The target was a cell wall hydrolase from Sphingomonas.

Target sequence: MTKRRSIVMRVLIVAAGVFGAQAATAAVPAADTPPITVAAATDPQEVECMAKAIVREAGNQPERGQVAIAQVIRTRMKSGRFAPSACGVVKQRGQFFDPDAYNPSRTTSRWTNAIRIATETLNGLGEEVAPGALFFRSARATLKQRIRIVQIADHIFYR

Starting nanobody, numbered sequentially along the chain: EVQLVESGGGLVQPGGSLRLSCVGSGRFFSYNVMGWYRQAPGQEPEFLARINNSGNTGYADSVKGRFTISRDLAKSTVYLQMDYLKPEDTAVYYCNALTLRSYEIAWGQGTQVTVSS

Here is the predicted structure of the unmutated complex.
């Protein structure tokens, strides 16, 4: 008569150890992935006004220069010193142009890139490339009465 | 309305490769600009790559030469091939789509990539 094992004994005692299994779950930090901030849908007219400004002022400039123009407009919107909308900023007399009177081709990569940059900028995406800039001029112009922030290709951005 | 689902993330050793996929719904590619971003804990989202509706690509300097964006129109899918992966590539990877009809940005929910020994 062999195998009279104390198996019953092990089952009763080992059941108390069932609780060690939860140790792994208690240490799992919540996914520390902060959500990408996703803004509500942006007014298409605001995007178009900014895109028109990008094309007209910087259409032949590198993308970094186009982003800087978009960011000047956004910074103006938030400053309290200018119109509170992109269309308003672009329309301000002596600053840009009348966006309702400017109809660039919408099938070009220049337009598609401007729309992307404007949409991203109005949604808070993208690296600050000219922090705090409210003005810009051709790099060949002399503008000694403002604080220079950065030159990007053919433009100098100022505060 | 575009809905996006990322897949292909995981754990990989330094020097290894992964291919991420982003499957879109609807008329996904005809009118959208597609992109890949990543976000590490405590960091701002970082642009990686984009492909526009004409098939032209652009890359961030930090990944140029190692990452390749591509698309398969029949499968409504955009890919990110990631080669020579480094520990600093560890992040959650998101695809997005800018809808040129409505100027909206749609995001996937993200896929974790971990590069560790």
């Amino acid at each position: 008569m062999t195998k009279r094992r104390s198996i019953v004994m092990r089952v009763l005692i080992v059941a108390a150890g069932v609780f060690g299994a939860q140790a792994a779950t208690a240490a799992v930090p919540a996914a520390d992935t902060p959500p990408i901030t996703v803004a509500a849908a942006t007014d298409p007219q605001e995007v178009e006004c900014m895109a028109k400004a990008i094309v007209r002022e910087a259409g032949n400039q590198p993308e970094r220069g186009q982003v800087a123009i978009a960011q000047v407009i956004r910074t103006r919107m938030k400053s309290g010193r200018f119109a509170p909308s992109a269309c308003g900023v672009v329309k301000q007399r002596g600053q840009f142009f009348d966006p309702d009177a400017y109809n660039p081709s919408r099938t070009t990569s220049r337009w598609t890139n401007a729309i992307r940059i404007a949409t991203e900028t109005l949604n808070g995406l993208g690296e600050e490339v000219a922090p705090g800039a409210l003005f810009f001029r051709s790099a060949r112009a002399t503008l000694k009465q403002r604080i220079r922030i950065v030159q990007i290709a053919d433009h100098i951005f100022y505060r | 309305e575009v809905q996006l689902v990322e897949s292909g993330g995981g754990l990989v050793q330094p020097g290894g490769s992964l291919r991420l996929s982003c499957v879109g719904s609807g008329r996904f590619f005809s009118y959208n600009v597609m992109g890949w971003y990543r976000q590490a804990p405590g960091q701002e989202p970082e642009f990686l790559a984009r492909i526009n509706n004409s098939g032209n690509t652009g890359y961030a300097d930090s990944v140029k030469g190692r990452f390749t964006i591509s698309r398969d129109l029949a499968k409504s899918t955009v890919y990110l091939q990631m080669d020579y992966l480094k520990p600093e590539d560890t992040a959650v990877y998101y695809c997005n789509a800018l809808t040129l009809r409505s100027y909206e940005i749609a995001w996937g929910q993200g896929t974790q990539v971990t590069v560790s020994s």

All structures and binding changes described here were predicted by computation, not observed in experiments.

## Candidate 1: S102E

S102E placed an acidic side chain in the binder's CDR3, where Ser102 had only grazed the target's Pro44. Predicted affinity fell, and the starting design remained the baseline. The binder shifted, leaving the glutamate in marginal contact with target Ala41 and Thr42, so the added charge apparently found no partner.

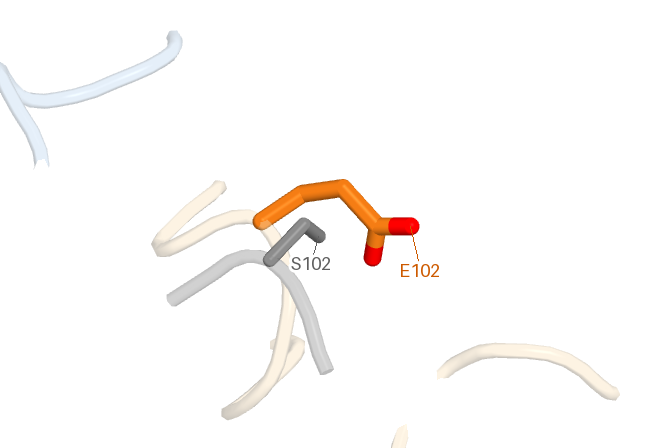
S102E, with no target residue near enough to draw; close-ups show the old side chain in gray, the new one in orange and target residues in blue. Throughout, dashed lines are the polar contacts of just the one model drawn; a bond that most other predictions lack is treated as absent in the text.

## Candidate 2: V33I

Val33 in CDR1 rested against the target's Arg116, and V33I enlarged it by one carbon. Predicted binding was improved, making this the baseline. In an adjusted pose, isoleucine met the same arginine and may have covered its aliphatic stem more fully.

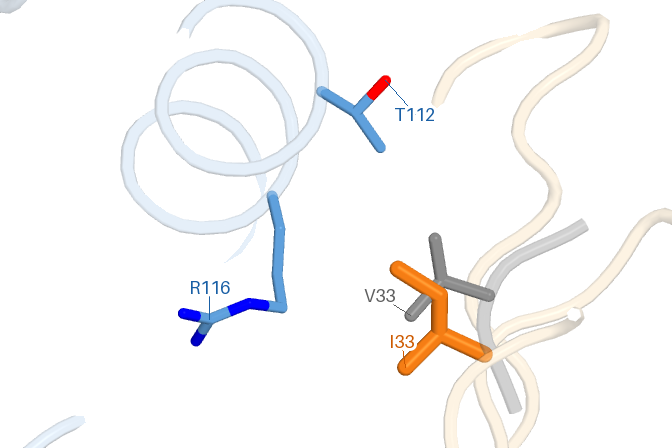
V33I beside target Thr112 and Arg116.

## Candidate 3: Y103W and I105D

Y103W and I105D altered two CDR3 contacts. Binder Tyr103 lay against target Pro44, Val47, Glu48 and Ile115, with a hydrogen bond to Glu48, while binder Ile105 touched target Thr119, Glu120 and Asn123. Predicted affinity was far lower. No reliable pose emerged, but tryptophan lacks the tyrosine hydroxyl, and aspartate could have been repelled by Glu120.

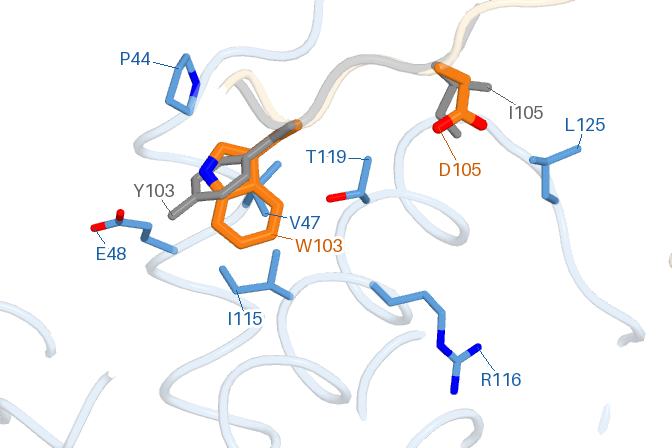
Y103W and I105D overlaid on the baseline pose, with target residues including Pro44, Glu48, Ile115 and Thr119.

## Candidate 4: R50H and L98Q

R50H replaced a CDR2 arginine that formed a salt bridge with target Glu120 and lay against target Arg116 despite their like charges. L98Q replaced a CDR3 leucine touching target Arg116 and Thr119. Predicted binding was greatly reduced, and the complex could not be modelled with confidence. Losing the salt bridge, making a nonpolar contact polar, or both could have been responsible.

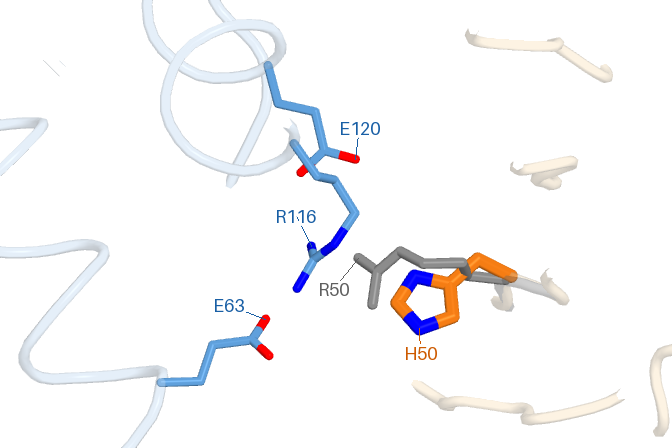
R50H overlaid on the baseline pose near target Glu63, Arg116 and Glu120.

## Candidate 5: Y103F

Y103F removed only the hydroxyl through which binder Tyr103 hydrogen-bonded to target Glu48. Predicted affinity fell sharply. Although the pose moved, the ring still met target Pro44, Val47, Glu48 and Ile115. With those contacts preserved, the missing hydrogen bond was the likeliest cause, since a phenolic hydroxyl is a good donor to a carboxylate.

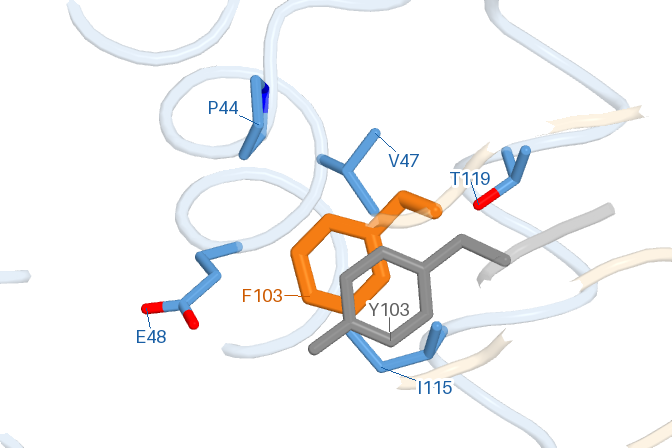
Y103F among target Pro44, Val47, Glu48, Ile115 and Thr119.

## Candidate 6: R50S and I105H

R50S removed the binder arginine paired with target Glu120, and I105H put an imidazole where isoleucine had met target Thr119, Glu120 and Asn123. The result was a much lower predicted affinity. The binder's placement was uncertain, but serine cannot form a salt bridge, and histidine may have been too polar or too flat to replace isoleucine.

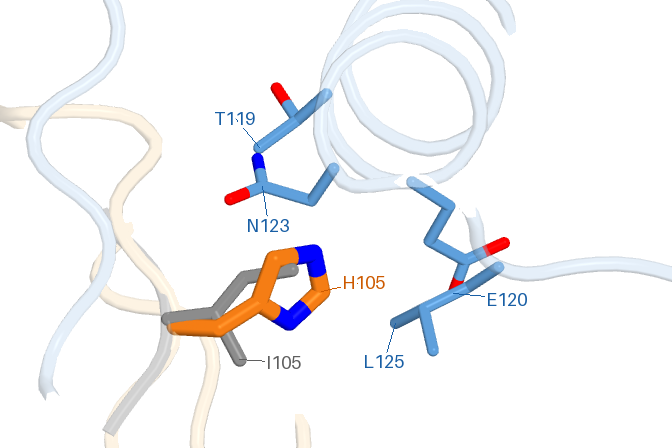
I105H overlaid on the baseline pose near target Thr119, Glu120, Asn123 and Leu125.

## Candidate 7: G58H and E104R

G58H in CDR2 and E104R in CDR3 changed residues that had no consistent contact with the target. Predicted affinity rose, and both mutations joined the baseline. In the shifted pose, binder His58 still had no steady partner, and binder Arg104 merely brushed target Ala41. These contacts did not explain the gain, though the charge reversal may have suited a site bearing several glutamates.

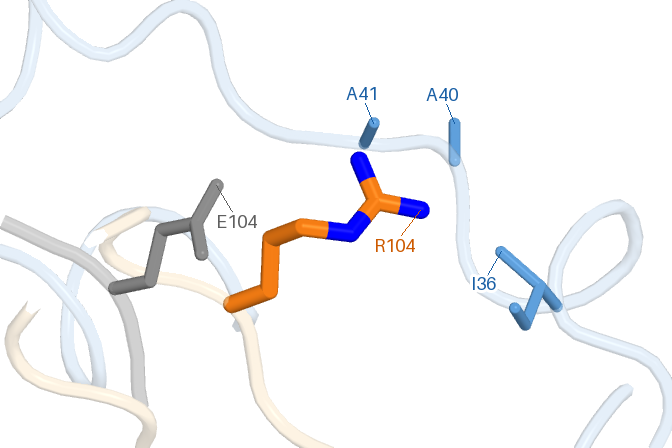
E104R near target Ile36, Ala40 and Ala41.

## Candidate 8: Y103D and I105A

Y103D exchanged the binder's ring beside target Glu48 for a short acid, while I105A trimmed the side chain lying on target Thr119, Glu120 and Asn123. Predicted binding was severely reduced, and no dependable pose was found. Both mutations removed nonpolar surface, and the aspartate may also have repelled Glu48.

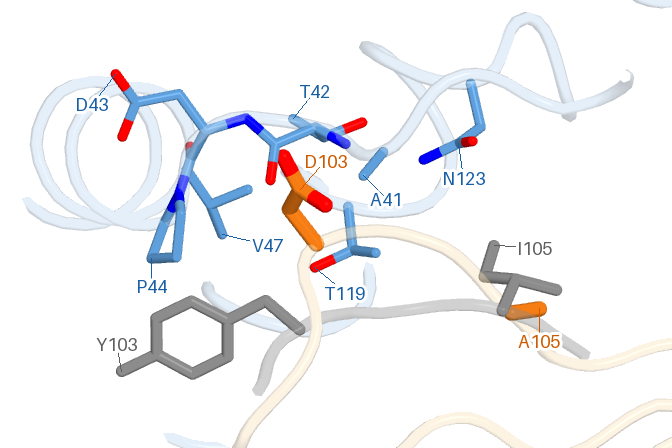
Y103D and I105A overlaid on the baseline pose, with target residues including Pro44, Val47, Thr119 and Asn123.

## Candidate 9: Y31T and I105F

Y31T changed a CDR1 residue with no stable target contact, and I105F enlarged the binder's side chain against target Thr119, Glu120 and Asn123. Predicted affinity was lower. The pose moved, and phenylalanine kept Thr119 and Glu120 but traded Asn123 for target Leu125. The ring may have fitted less well, although the threonine, also without a steady contact, could have acted indirectly.

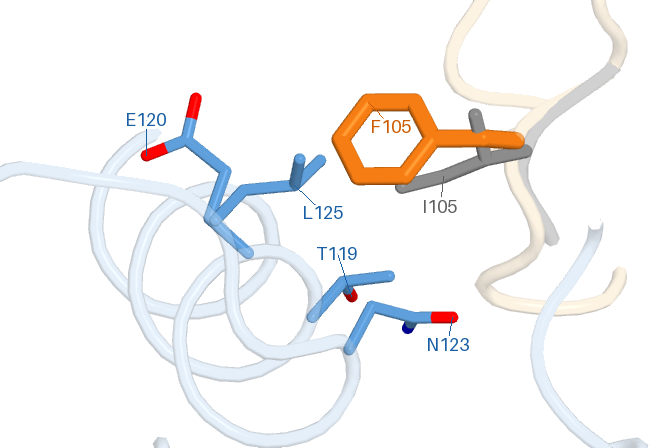
I105F near target Thr119, Glu120, Asn123 and Leu125, with the baseline binder overlaid on the new pose.

## Candidate 10: Y103M and I105V

Y103M replaced the binder tyrosine bonded to target Glu48, and I105V shortened the isoleucine touching target Thr119, Glu120 and Asn123. Predicted affinity fell steeply. The modelled pose was unreliable, but methionine offers neither ring nor hydroxyl. Given the result of Y103F, that loss could have sufficed, leaving the effect of valine unknown.

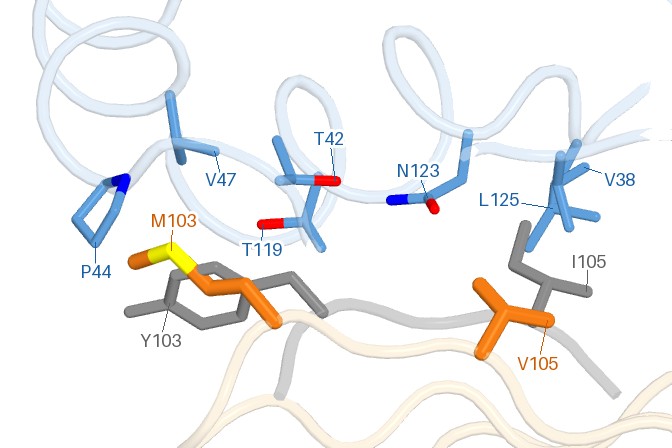
Y103M and I105V with target residues including Pro44, Val47, Thr119 and Asn123.

## Candidate 11: N52H and S102P

N52H in CDR2 and S102P in CDR3 changed residues that lightly touched target Asn113 and Pro44, respectively. Predicted binding was strongly reduced. In the altered pose, histidine lay against target Arg116 and proline against target Ala41. Binder Tyr103 gained a backbone-to-backbone hydrogen bond with target Thr42, while binder Leu100 lost target Thr112. Proline may have distorted the loop, or histidine crowded Arg116, at a cost the new contacts did not repay.

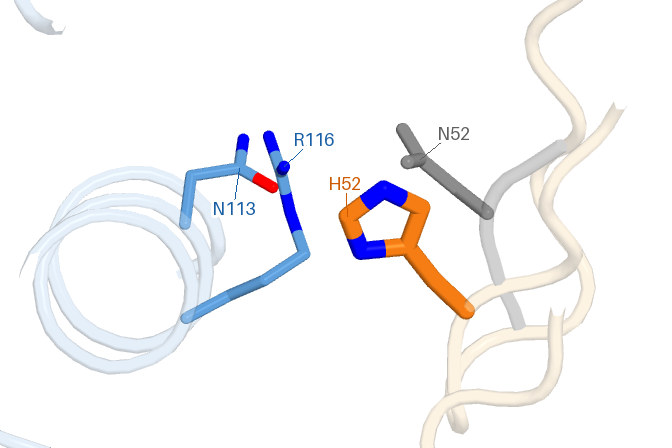
N52H beside target Asn113 and Arg116.

## Candidate 12: N52D and T99S

N52D made an acid of the binder asparagine that grazed target Asn113, and T99S removed a methyl group from a CDR3 residue with no persistent target contact. Predicted affinity was higher, and both mutations were carried forward. Neither new residue steadily touched the target, and as the pose shifted, binder Ile105 lost target Glu120. The contacts offered no clear explanation for the gain.

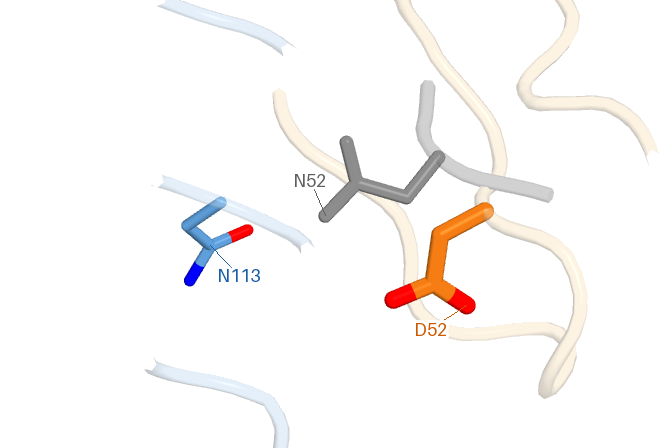
N52D near target Asn113.

## Candidate 13: I33V and R104E

I33V and R104E restored two starting residues, where the binder's isoleucine had rested on target Arg116 and its arginine had skimmed target Ala41. Predicted binding was reduced. The binder moved: its valine kept Arg116, its glutamate had no steady partner, and its Leu100 regained target Ile115. The loss agreed with the earlier gains involving these positions but could not be divided between them.

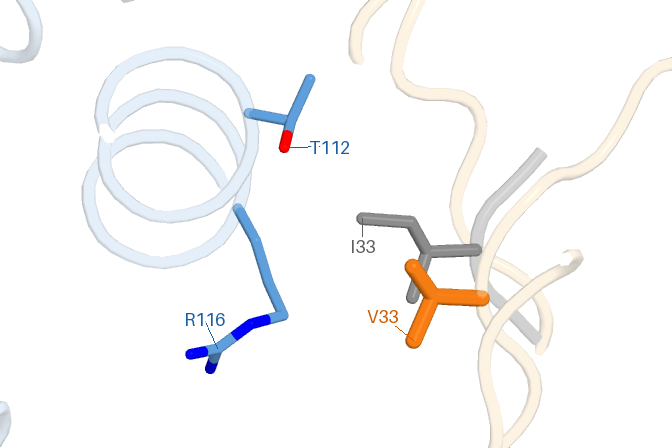
I33V beside target Thr112 and Arg116.

## Candidate 14: N96M and L100A

N96M and L100A both lay in CDR3, where Asn96 just reached target Leu125 and Leu100 sat against target Thr112. Predicted affinity was much lower. After a change of pose, methionine only brushed target Glu120, and alanine met target Ile115 instead of Thr112. Losing leucine's bulk was a plausible cause, though the methionine could also have contributed.

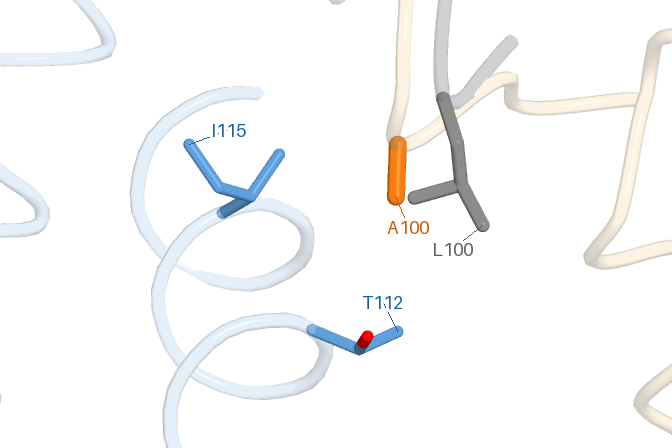
L100A near target Thr112 and Ile115.

## Candidate 15: R50L

R50L removed the charge of binder Arg50, which in this baseline formed a salt bridge with target Glu63 while lying against target Arg116. Predicted affinity fell by a wide margin. Leucine met target Thr112 and Arg116 in a rearranged interface. Binder Ile33 moved from Arg116 to Thr112, and binder Tyr37 gained a hydrogen bond to target Glu120, but binder Leu100 and Ile105 lost target Thr112 and Asn123, respectively. The salt bridge had probably outweighed any repulsion between the arginines.

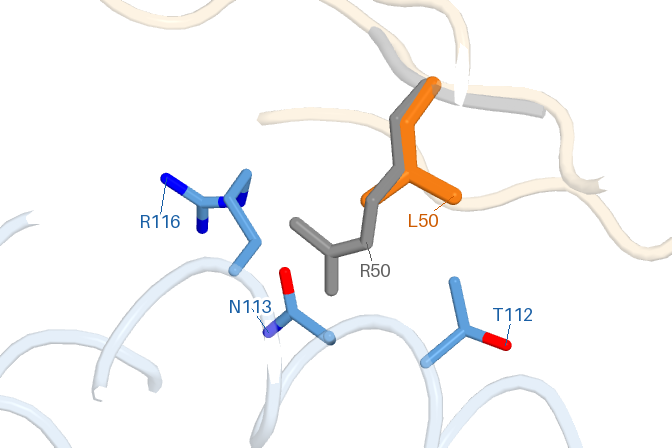
R50L near target Thr112, Asn113 and Arg116, with the baseline binder overlaid on the new pose.

## What the predictions favored

Candidate 12 was the best design, carrying V33I, N52D, G58H, T99S and E104R, with a predicted affinity far higher than that of the starting nanobody.

Final sequence: EVQLVESGGGLVQPGGSLRLSCVGSGRFFSYNIMGWYRQAPGQEPEFLARIDNSGNTHYADSVKGRFTISRDLAKSTVYLQMDYLKPEDTAVYYCNALSLRSYRIAWGQGTQVTVSS

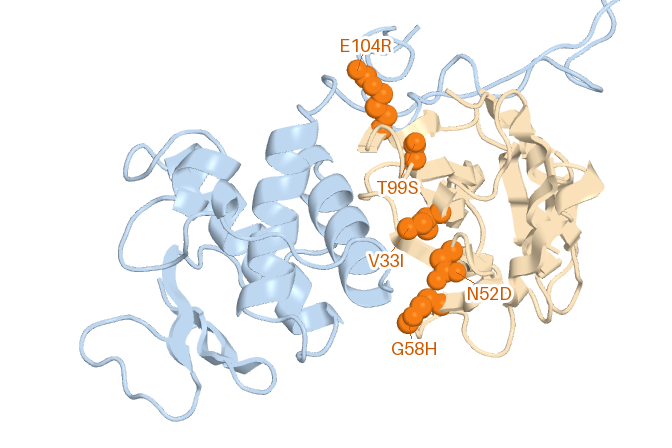
The final complex, with the target in pale blue, the binder in pale orange and side chains that differ from the start as orange spheres.

The predictions most clearly favored two binder residues: Tyr103, with its ring against target Pro44, Val47 and Ile115 and its hydroxyl bonded to target Glu48, and Arg50, long and positive enough to pair with a target glutamate.

Around them, aliphatic binder side chains were preferred: Ile33 on target Arg116, Leu98 on target Arg116 and Thr119, Leu100 on target Thr112, and Ile105 on target Thr119 and Asn123. Of these, only position 33 was tested alone. The binder's framework residues Pro45, Tyr94 and Trp107, never varied, together covered target Pro35, Ile36 and Leu125.

The predictions argued against losing the hydroxyl at binder position 103 or the charge at 50 and, less directly, against small, polar or aromatic replacements where they were tried at the aliphatic contacts. They favored keeping that core, adding a little bulk at position 33, and seeking further gains at the margins of the interface.